Antibody mutations at the surface of translation initiation factor IF-1

The surface covered by this antibody Fv took in the N-terminal tail of IF-1, parts of several strands, and nearby loops. The target was translation initiation factor IF-1 from Verrucomicrobiota, possibly just one domain of it.

Target sequence: MAREDAIKAEGSVVEALPNTVYRVELANGHQVMAHFKRRAMAREIRLVPGDKVILEMTPFDLSTGCIIWNQEKV

Starting heavy and light variable domains: VH: QVQLVQSGAEVKKPGSSVKVSCKTSGGSFSNLNLNWVRQAPGQGPEWMGRVILVFDMINYAQKFQGRITITADKSTSTAYMELSSLTSEDTAIYYCARKNKKLARLALAYWGQGTLVTVSS VL: QSVLTQPPSASGTPGQRVTISCSGSSSNIGSYGANWYQHLPGTAPKLLMSSNDKRASGVPARFSGSKSGTSASLAISGLRSEDEADYYCASPDRSTWEWVFGGGTKLTVL

Computed backbone of the complex, before any changes:
Amino acid sequence: MAREDAIKAEGSVVEALPNTVYRVELANGHQVMAHFKRRAMAREIRLVPGDKVILEMTPFDLSTGCIIWNQEKV
Amino acid sequence: QVQLVQSGAEVKKPGSSVKVSCKTSGGSFSNLNLNWVRQAPGQGPEWMGRVILVFDMINYAQKFQGRITITADKSTSTAYMELSSLTSEDTAIYYCARKNKKLARLALAYWGQGTLVTVSS
Amino acid sequence: QSVLTQPPSASGTPGQRVTISCSGSSSNIGSYGANWYQHLPGTAPKLLMSSNDKRASGVPARFSGSKSGTSASLAISGLRSEDEADYYCASPDRSTWEWVFGGGTKLTVL
């Protein structure tokens, strides 16, 4: 119940960082250090600058988040 | 340097409302993640709610849901907390508080001076 | 009915070591650790410790903290009369997305 009140926001990847971390910029200019929630996704998916994602963050820490969705490339 | 300056003490009758202000300075207002906490005599602090301006997000503690309204005014860099249907159990010192991004991610480091609200007939 | 449990009082004599406990759950202290505040009457709460053992700026080294499982502890060594205050613990809670607090411990320096 309370976990469903987490912040969800759309963003674009700015930079791929070591250890499968990405810097993501939201539409409002806020930047978040993000990673995929599941390890398998992190190993199989490689994002590049410009890729679209949806992040999940807690209201306690807006500097980090989890990638819960990414745009598929066609 | 972050500063939080609150409105002055208030005496209220049961059934009325109170609106406490918290003017912020020394930090980015647009990145405001401001929390309201109260402490009644002889009790521990109690979290009431928050506003996160970058997401236009407001959350309330379940205990206060339906009686509390949190707002913010960007032009004056001021946040407000309004509590309605007051009873004597609402007599407390009300604080606004925010995180220090430089120290710890998960701690409320900056506190306003507090606003004493006394509810009596 | 505070979410975190603290003893209501503690005491010590100058120069001694005192500890204050704080008991929580897996959704708060177990997940995020504890923060500690010193509260003097008529003033705002002052952050002493964050993330269990990280002293806030200007806090003397005689203040220390620790966590074990879902419980946290604040220790004050070299106790001074100026340490007489209320102390309370706090933590985020991931089950409610709220900040939760202890009921406070009144420390008396004898």
């Amino acid at each position: 119940m309370a976990r469903e009140d987490a912040i969800k926001a759309e963003g674009s990847v700015v930079e791929a960082l070591p250890n499968t971390v990405y810097r993501v910029e939201l539409a409002n200019g806020h930047q978040v250090m993000a990673h995929f929630k599941r390890r398998a996704m992190a190993r199989e998916i490689r994002l590049v600058p410009g890729d679209k994602v949806i992040l999940e963050m807690t209201p306690f820490d807006l500097s980090t988040g989890c990638i819960i969705w990414n745009q598929e490339k066609v | 340097q972050v500063q939080l300056v609150q409105s002055g003490a208030e005496v209220k009758k049961p059934g009325s409302s109170v609106k406490v202000s918290c003017k912020t300075s020394g930090g980015s207002f647009s990145n405001l993640n401001l929390n309201w906490v109260r402490q009644a005599p002889g009790q521990g602090p109690e979290w009431m709610g928050r506003v996160i301006l970058v997401f236009d997000m407001i959350n309330y503690a379940q205990k206060f849901q339906g009686r509390i309204t949190i707002t913010a005014d960007k032009s004056t860099s001021t946040a407000y907390m309004e509590l309605s249907s007051l009873t004597s159990e609402d007599t407390a010192i009300y604080y606004c508080a925010r995180k220090n991004k430089k120290l710890a991610r998960l701690a409320l480091a900056y506190w306003g001076q507090g606003t004493l609200v006394t509810v009596s007939s | 009915q505070s979410v975190l449990t603290q003893p209501p009082s503690a005491s010590g004599t100058p120069g001694q070591r005192v500890t204050i406990s704080c008991s929580g759950s897996s959704s708060n202290i177990g997940s995020y650790g504890a923060n500690w505040y010193q509260h003097l009457p008529g003033t705002a709460p002052k952050l002493l410790m964050s993330s269990n053992d990280k002293r806030a700026s200007g806090v003397p080294a005689r203040f220390s903290g620790s966590k074990s499982g879902t419980s946290a502890s604040l220790a004050i060594s070299g106790l001074r009369s100026e340490d007489e205050a209320d102390y309370y613990c706090a933590s985020p809670d991931r089950s409610t997305w709220e900040w939760v607090f202890g009921g406070g411990t009144k420390l008396t320096v004898l």

Every structure and every effect on binding here was computed by modelling the interface, and none was measured. Numbering is sequential along each chain rather than by an antibody scheme. Each candidate was built on and compared with the template, meaning the best design up to that point. The first template, the starting Fv, had no reliable docking position.

The first candidate carried two light CDR3 mutations, P to Q at position 92 and E to K at position 98, and it underperformed in silico. Neither it nor the template docked reliably, so contacts could not explain the difference. Both mutations were dropped.

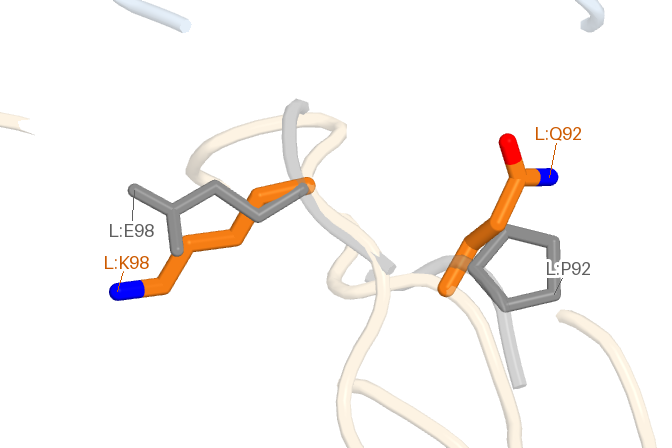
Light P92Q and E98K, with old side chains gray and new ones orange; target residues, blue in these close-ups, are too distant to appear here. Each close-up shows one of several predicted models, with close polar atoms joined by dashes; the text counts only contacts that most of the models share.

Changing M to L at position 57, in heavy CDR2, left the prediction about level. The leucine rested against target I7, a reasonable hydrophobic pairing, but the template stayed as it was.

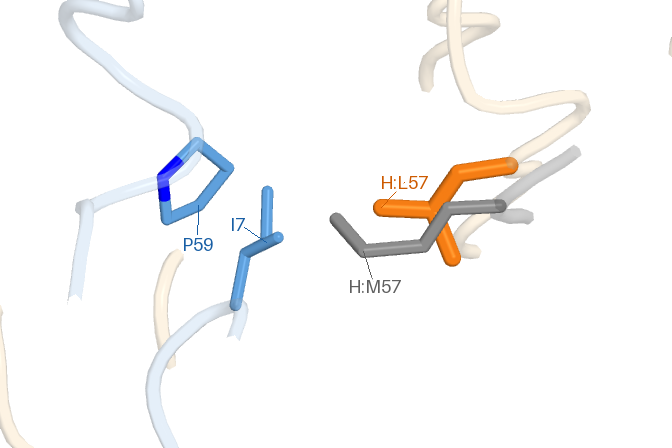
Heavy M57L with target I7 and P59.

R to K at position 105, in heavy CDR3, also made no real computed difference. The lysine preserved the positive charge but found no consistent partner on the target, and it was not kept.

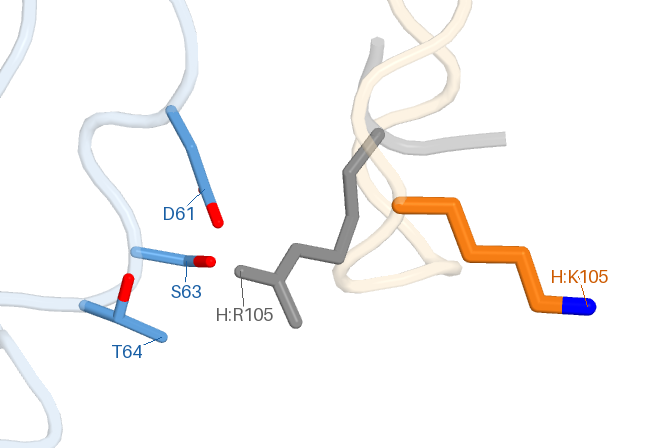
Heavy R105K with target D61, S63 and T64.

K to P at position 101, in the same loop, gave a large predicted gain. The Fv now had a credible pose, although the proline itself only grazed target S63. Proline restricts the backbone, so it may have helped by shaping the loop, or simply by removing a charge. This became the template.

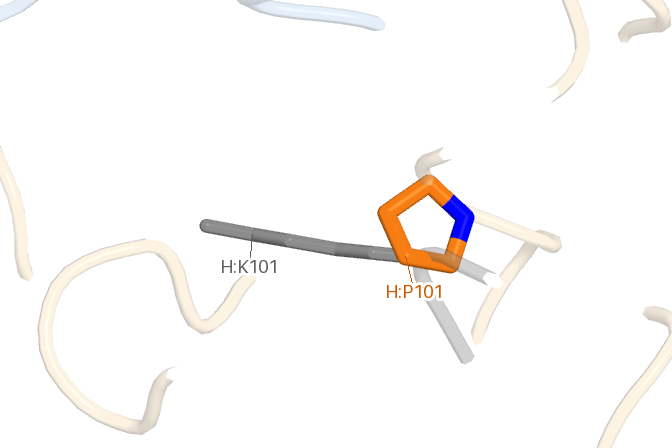
Heavy K101P, with no target residue near enough to draw.

The next candidate combined F to Y at heavy position 55 with S to G at light position 95, and came out far behind in the prediction. Heavy F55, in CDR2, had sat against a hydrophobic patch formed by target I7, L26, M57 and L62, while light S95, in CDR3, had brushed target M1, A2 and R3. The candidate no longer docked reliably. A hydroxyl on that greasy patch or a looser light loop could have been responsible, and both mutations were discarded.

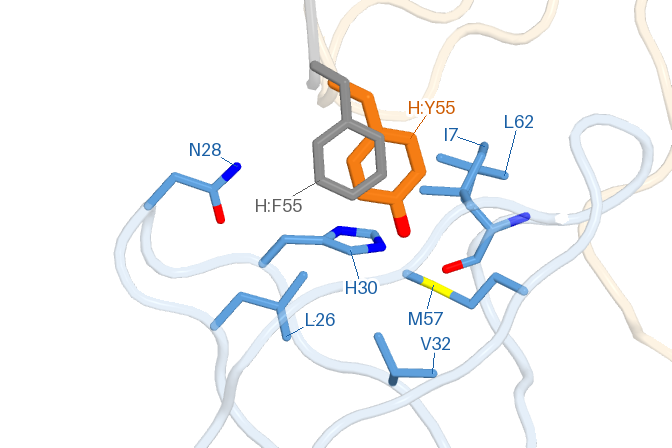
Heavy F55Y with target I7, L26, M57, L62 and their neighbors.

With M to L at position 57 and N to D at position 59, both in heavy CDR2, the modelled interface improved. The leucine lay on target I7 as the methionine had. Where the asparagine had lacked a steady partner, the aspartate packed against target A2 and R3 and formed a salt bridge with R3, although light T96 lost a backbone hydrogen bond to that arginine. The new charge pair was a plausible contributor, but it was not tested alone. Both mutations entered the template.

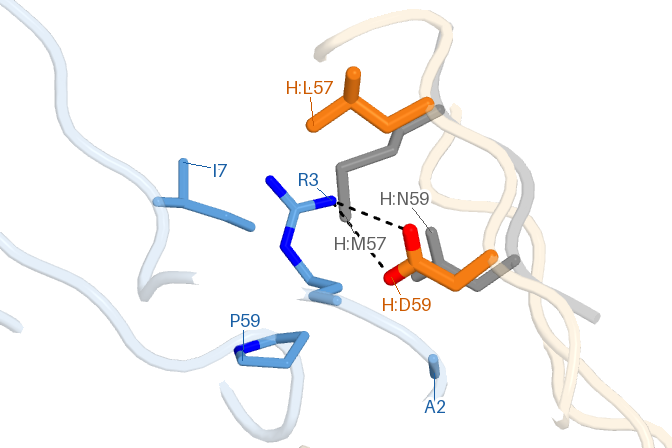
Heavy N59D and M57L with target A2, R3, I7 and P59.

K to S at heavy position 99, together with W to F at light position 97, was computed to be favorable. Both lay in CDR3 loops. The serine gave up the lysine's salt bridge to target D61 and barely reached target F60. However, heavy R105 took over the bridge and hydrogen-bonded to target T64, and heavy P101 settled against target S63. The smaller light-chain ring lost target T58 but kept R3, D5, A6, P59 and F60. Some packing by heavy L106 and light Y32 also disappeared. The credit for this rearrangement could not be divided, and both mutations were carried forward.

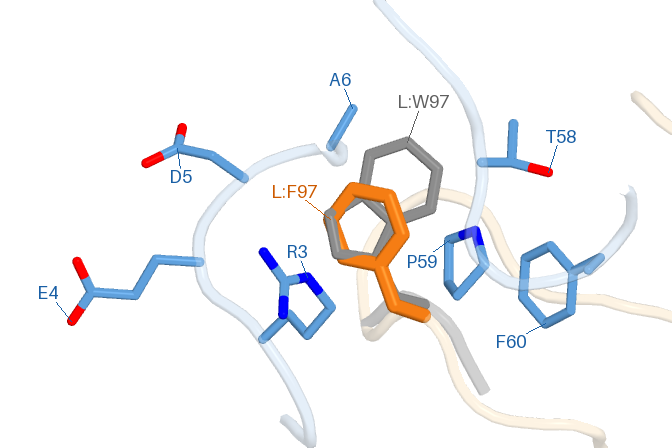
Light W97F with target R3, D5, A6, P59, F60 and their neighbors.

Pairing F to Y at heavy position 55 with T to Y at light position 96 produced a large predicted loss. Heavy Y55 stayed on the hydrophobic patch but lost target A9. In light CDR3, T96 had packed on target M1 and made backbone-to-backbone hydrogen bonds with target A2 and R3, whereas Y96 leaned on target E4 instead. The tail made new hydrogen bonds to heavy Y60 and Q65, suggesting that it had been displaced. The template was unchanged.

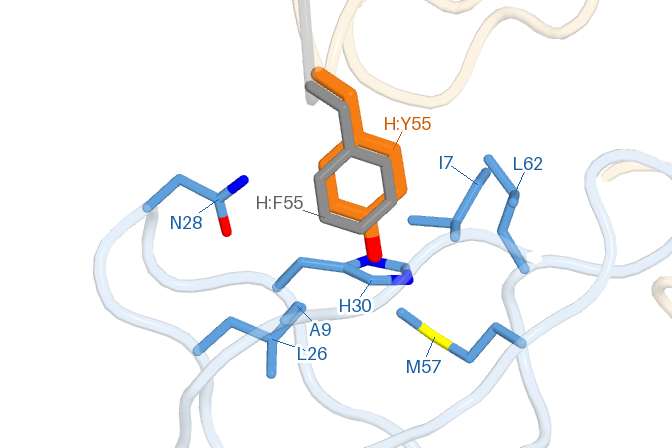
Heavy F55Y with target I7, A9, L26, M57, L62 and their neighbors.

A candidate with R to Y at position 50 and R to Q at position 105, both heavy, underperformed badly in silico. Heavy R50, in CDR2, had packed on target P59, and heavy R105 had held target D61 and T64. With both positive charges gone there was no dependable pose, and neither mutation was retained.

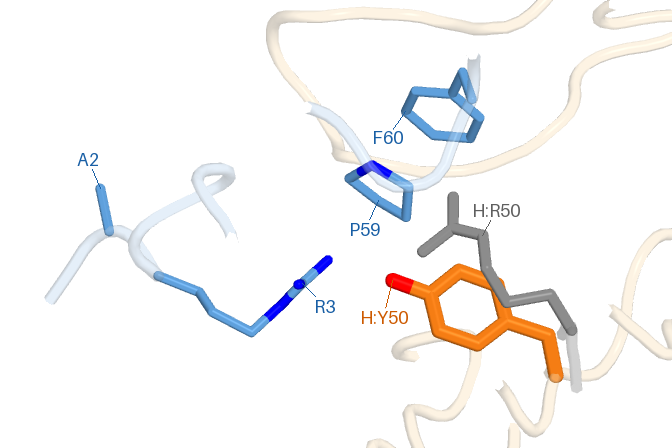
Heavy R50Y with target A2, R3, P59 and F60.

On its own, D to W at heavy position 59 was computed to be strongly unfavorable and was rejected. The tryptophan touched target R3, I7 and P59 but could not form the aspartate's salt bridge, and heavy W47 and light T96 lost their packing on the tail. Charge pairing with target R3 appeared to be worth more here than bulk.

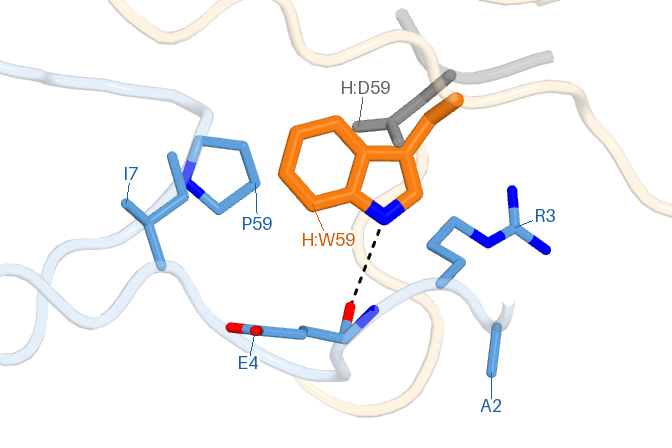
Heavy D59W with target R3, I7, P59 and their neighbors.

L to I at heavy position 57 plus Y to N at light position 32 roughly tied with the template in the prediction. Isoleucine covered target I7 as leucine had. The light CDR1 tyrosine had only skimmed target T58 and F60, so there was probably little to lose when the asparagine fell short of them. Neither was adopted.

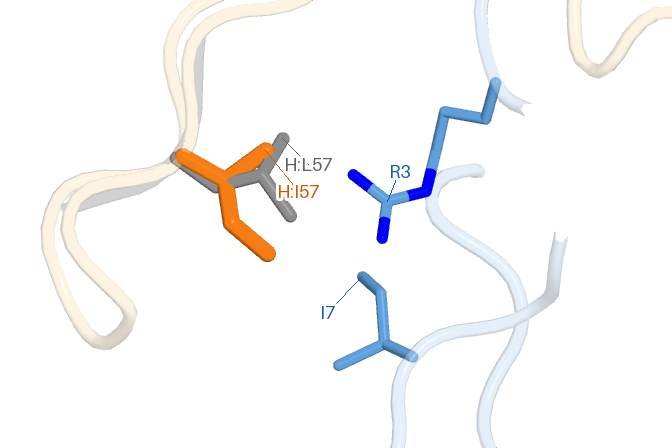
Heavy L57I with target R3 and I7.

T to S at light position 96 was neutral in silico and was not taken up. Serine kept the packing on target M1 and the backbone bond to target A2, though not the one to R3. The threonine's methyl group seemed dispensable.

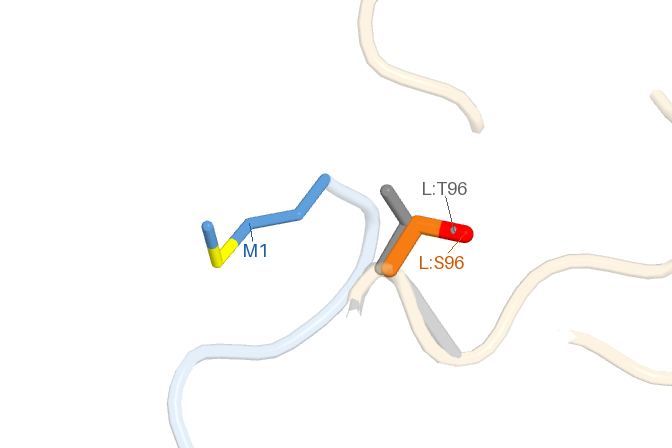
Light T96S with target M1.

The modelled interface deteriorated sharply with D to N at heavy position 59 and T to G at light position 96. The salt bridge to target R3 vanished, as did the backbone bonds to the tail, and light R94 ended up near target R3, positive against positive. Both mutations removed contacts with the tail, so neither could be singled out, and the template stood.

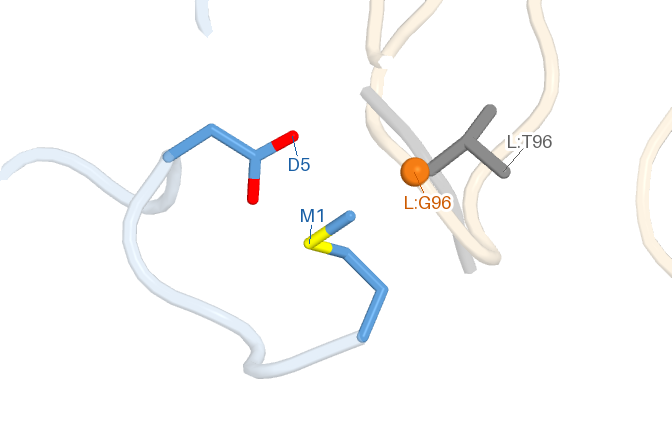
Light T96G with target M1 and D5.

D to V at position 93, in light CDR3, came out far behind in the prediction and was set aside. Either residue only brushed target F60, so direct contacts did not explain it. Light T96 lost its hold on target M1 and A2, and the tail met heavy Y60 and Q65 instead. The aspartate may have been supporting the loop's shape.

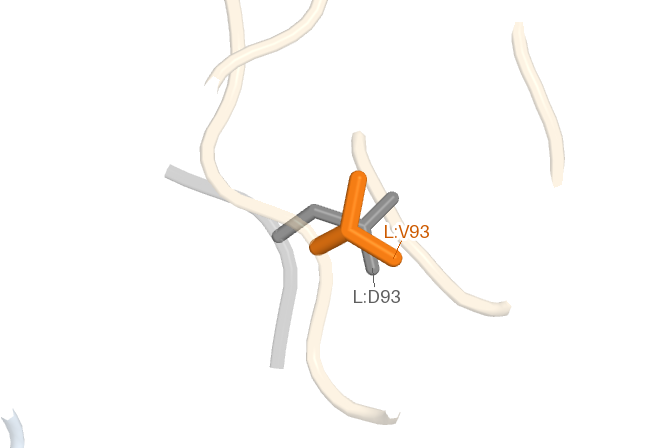
Light D93V, with no target residue near enough to draw.

R to K at heavy position 50 brought a large predicted loss and was not kept. The arginine had lain against target P59, and with lysine the Fv could not be placed confidently. Since the charge was preserved, arginine's flat guanidinium group or longer reach probably mattered.

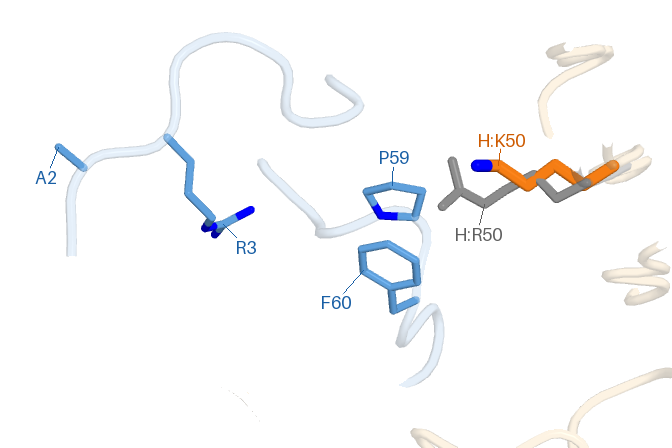
Heavy R50K with target A2, R3, P59 and F60.

F to Y at position 55 with R to G at position 105, both heavy, was computed to be highly unfavorable. The pair added a hydroxyl at the hydrophobic patch and removed the side chain that bonded to target D61 and T64. No reliable pose remained, and both were dropped.

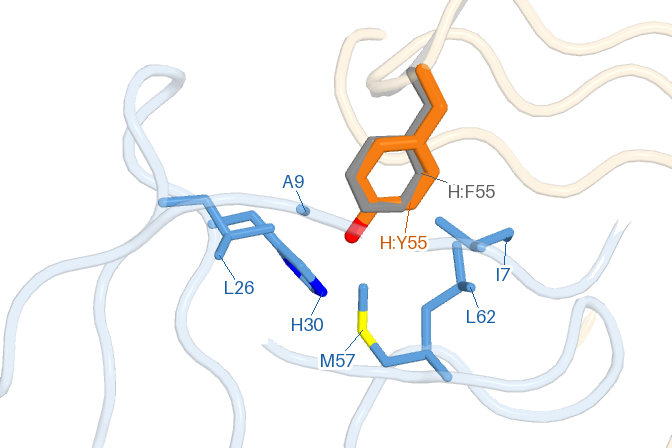
Heavy F55Y with target I7, A9, L26, H30, M57 and L62.

L to P at heavy position 106, in CDR3, with T to S at light position 96 left the modelled interface about as good as before. The proline kept the leucine's packing on target F60 and added D61, while the serine preserved the tail contacts. Heavy R105 traded its salt bridge and its bond to target T64 for a backbone hydrogen bond to target D61, so that bridge appeared replaceable. The template did not change.

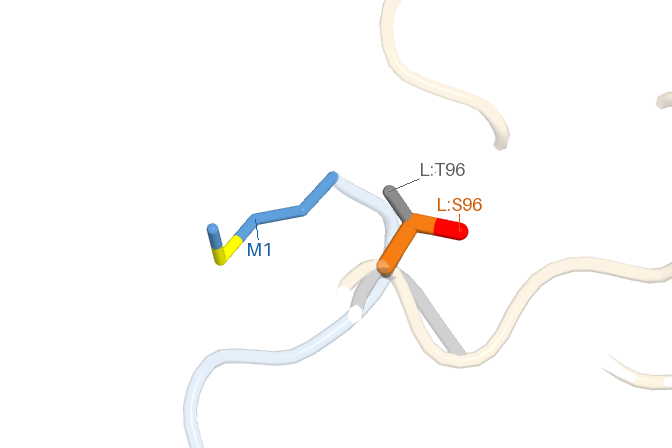
Light T96S with target M1.

N to R at position 31 and L to R at position 57, both heavy, underperformed by a wide margin in silico and were discarded. In CDR1, heavy R31 merely grazed target H30, as the asparagine had, along with target Q31. Heavy R57 still touched target I7 and hydrogen-bonded to the backbone of target D5, but heavy W47, F55 and D59 lost packing on target A2, A9 and R3, respectively. A long charged side chain may have suited this spot poorly, though it was not tested alone.

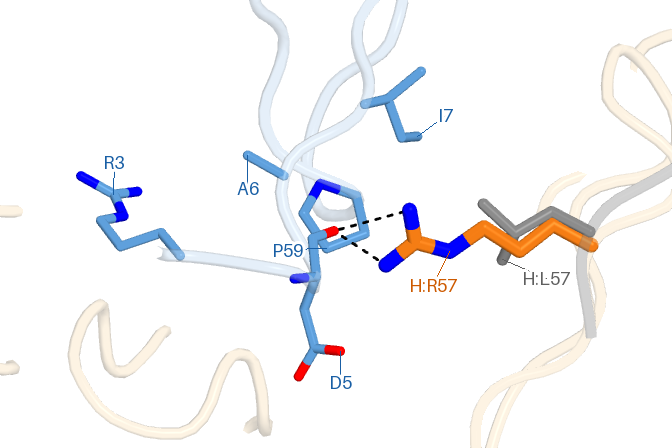
Heavy L57R with target R3, D5, A6, I7 and P59.

The best design overall was the template established by the seventh candidate, carrying heavy L57, D59, S99 and P101 and light F97. It far outperformed the starting Fv in silico, although its interface was predicted with only moderate confidence.

Final sequences: VH: QVQLVQSGAEVKKPGSSVKVSCKTSGGSFSNLNLNWVRQAPGQGPEWMGRVILVFDLIDYAQKFQGRITITADKSTSTAYMELSSLTSEDTAIYYCARSNPKLARLALAYWGQGTLVTVSS VL: QSVLTQPPSASGTPGQRVTISCSGSSSNIGSYGANWYQHLPGTAPKLLMSSNDKRASGVPARFSGSKSGTSASLAISGLRSEDEADYYCASPDRSTFEWVFGGGTKLTVL

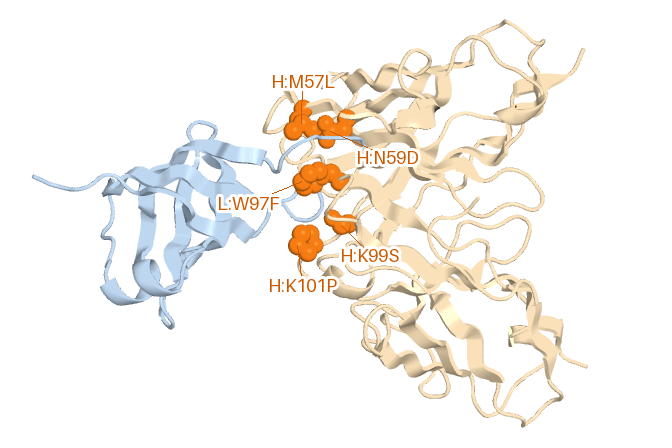
The whole final complex, with the target pale blue, the binder pale orange and the side chains that differ from the start as orange spheres.

The predictions favored a binder that covered the hydrophobic patch, held the tail and packed around target P59 and F60. On the patch, that meant phenylalanine at heavy 55 and leucine or isoleucine at heavy 57. For the tail, it meant aspartate at heavy 59 opposite target R3, threonine or serine at light 96, and aspartate retained at light 93. Around target P59 and F60, it meant arginine at heavy 50, an aromatic ring at light 97, and leucine or proline at heavy 106. Proline at heavy 101 accompanied the first adopted pose, and serine at heavy 99 went with heavy R105 facing target D61.

The clearest mutations to avoid, each a large predicted loss by itself, were lysine at heavy 50, tryptophan at heavy 59 and valine at light 93. Tyrosine at heavy 55, arginine at heavy 57, tyrosine or glycine at light 96, and uncharged residues at heavy 105 were also disfavored, though only ever alongside another mutation.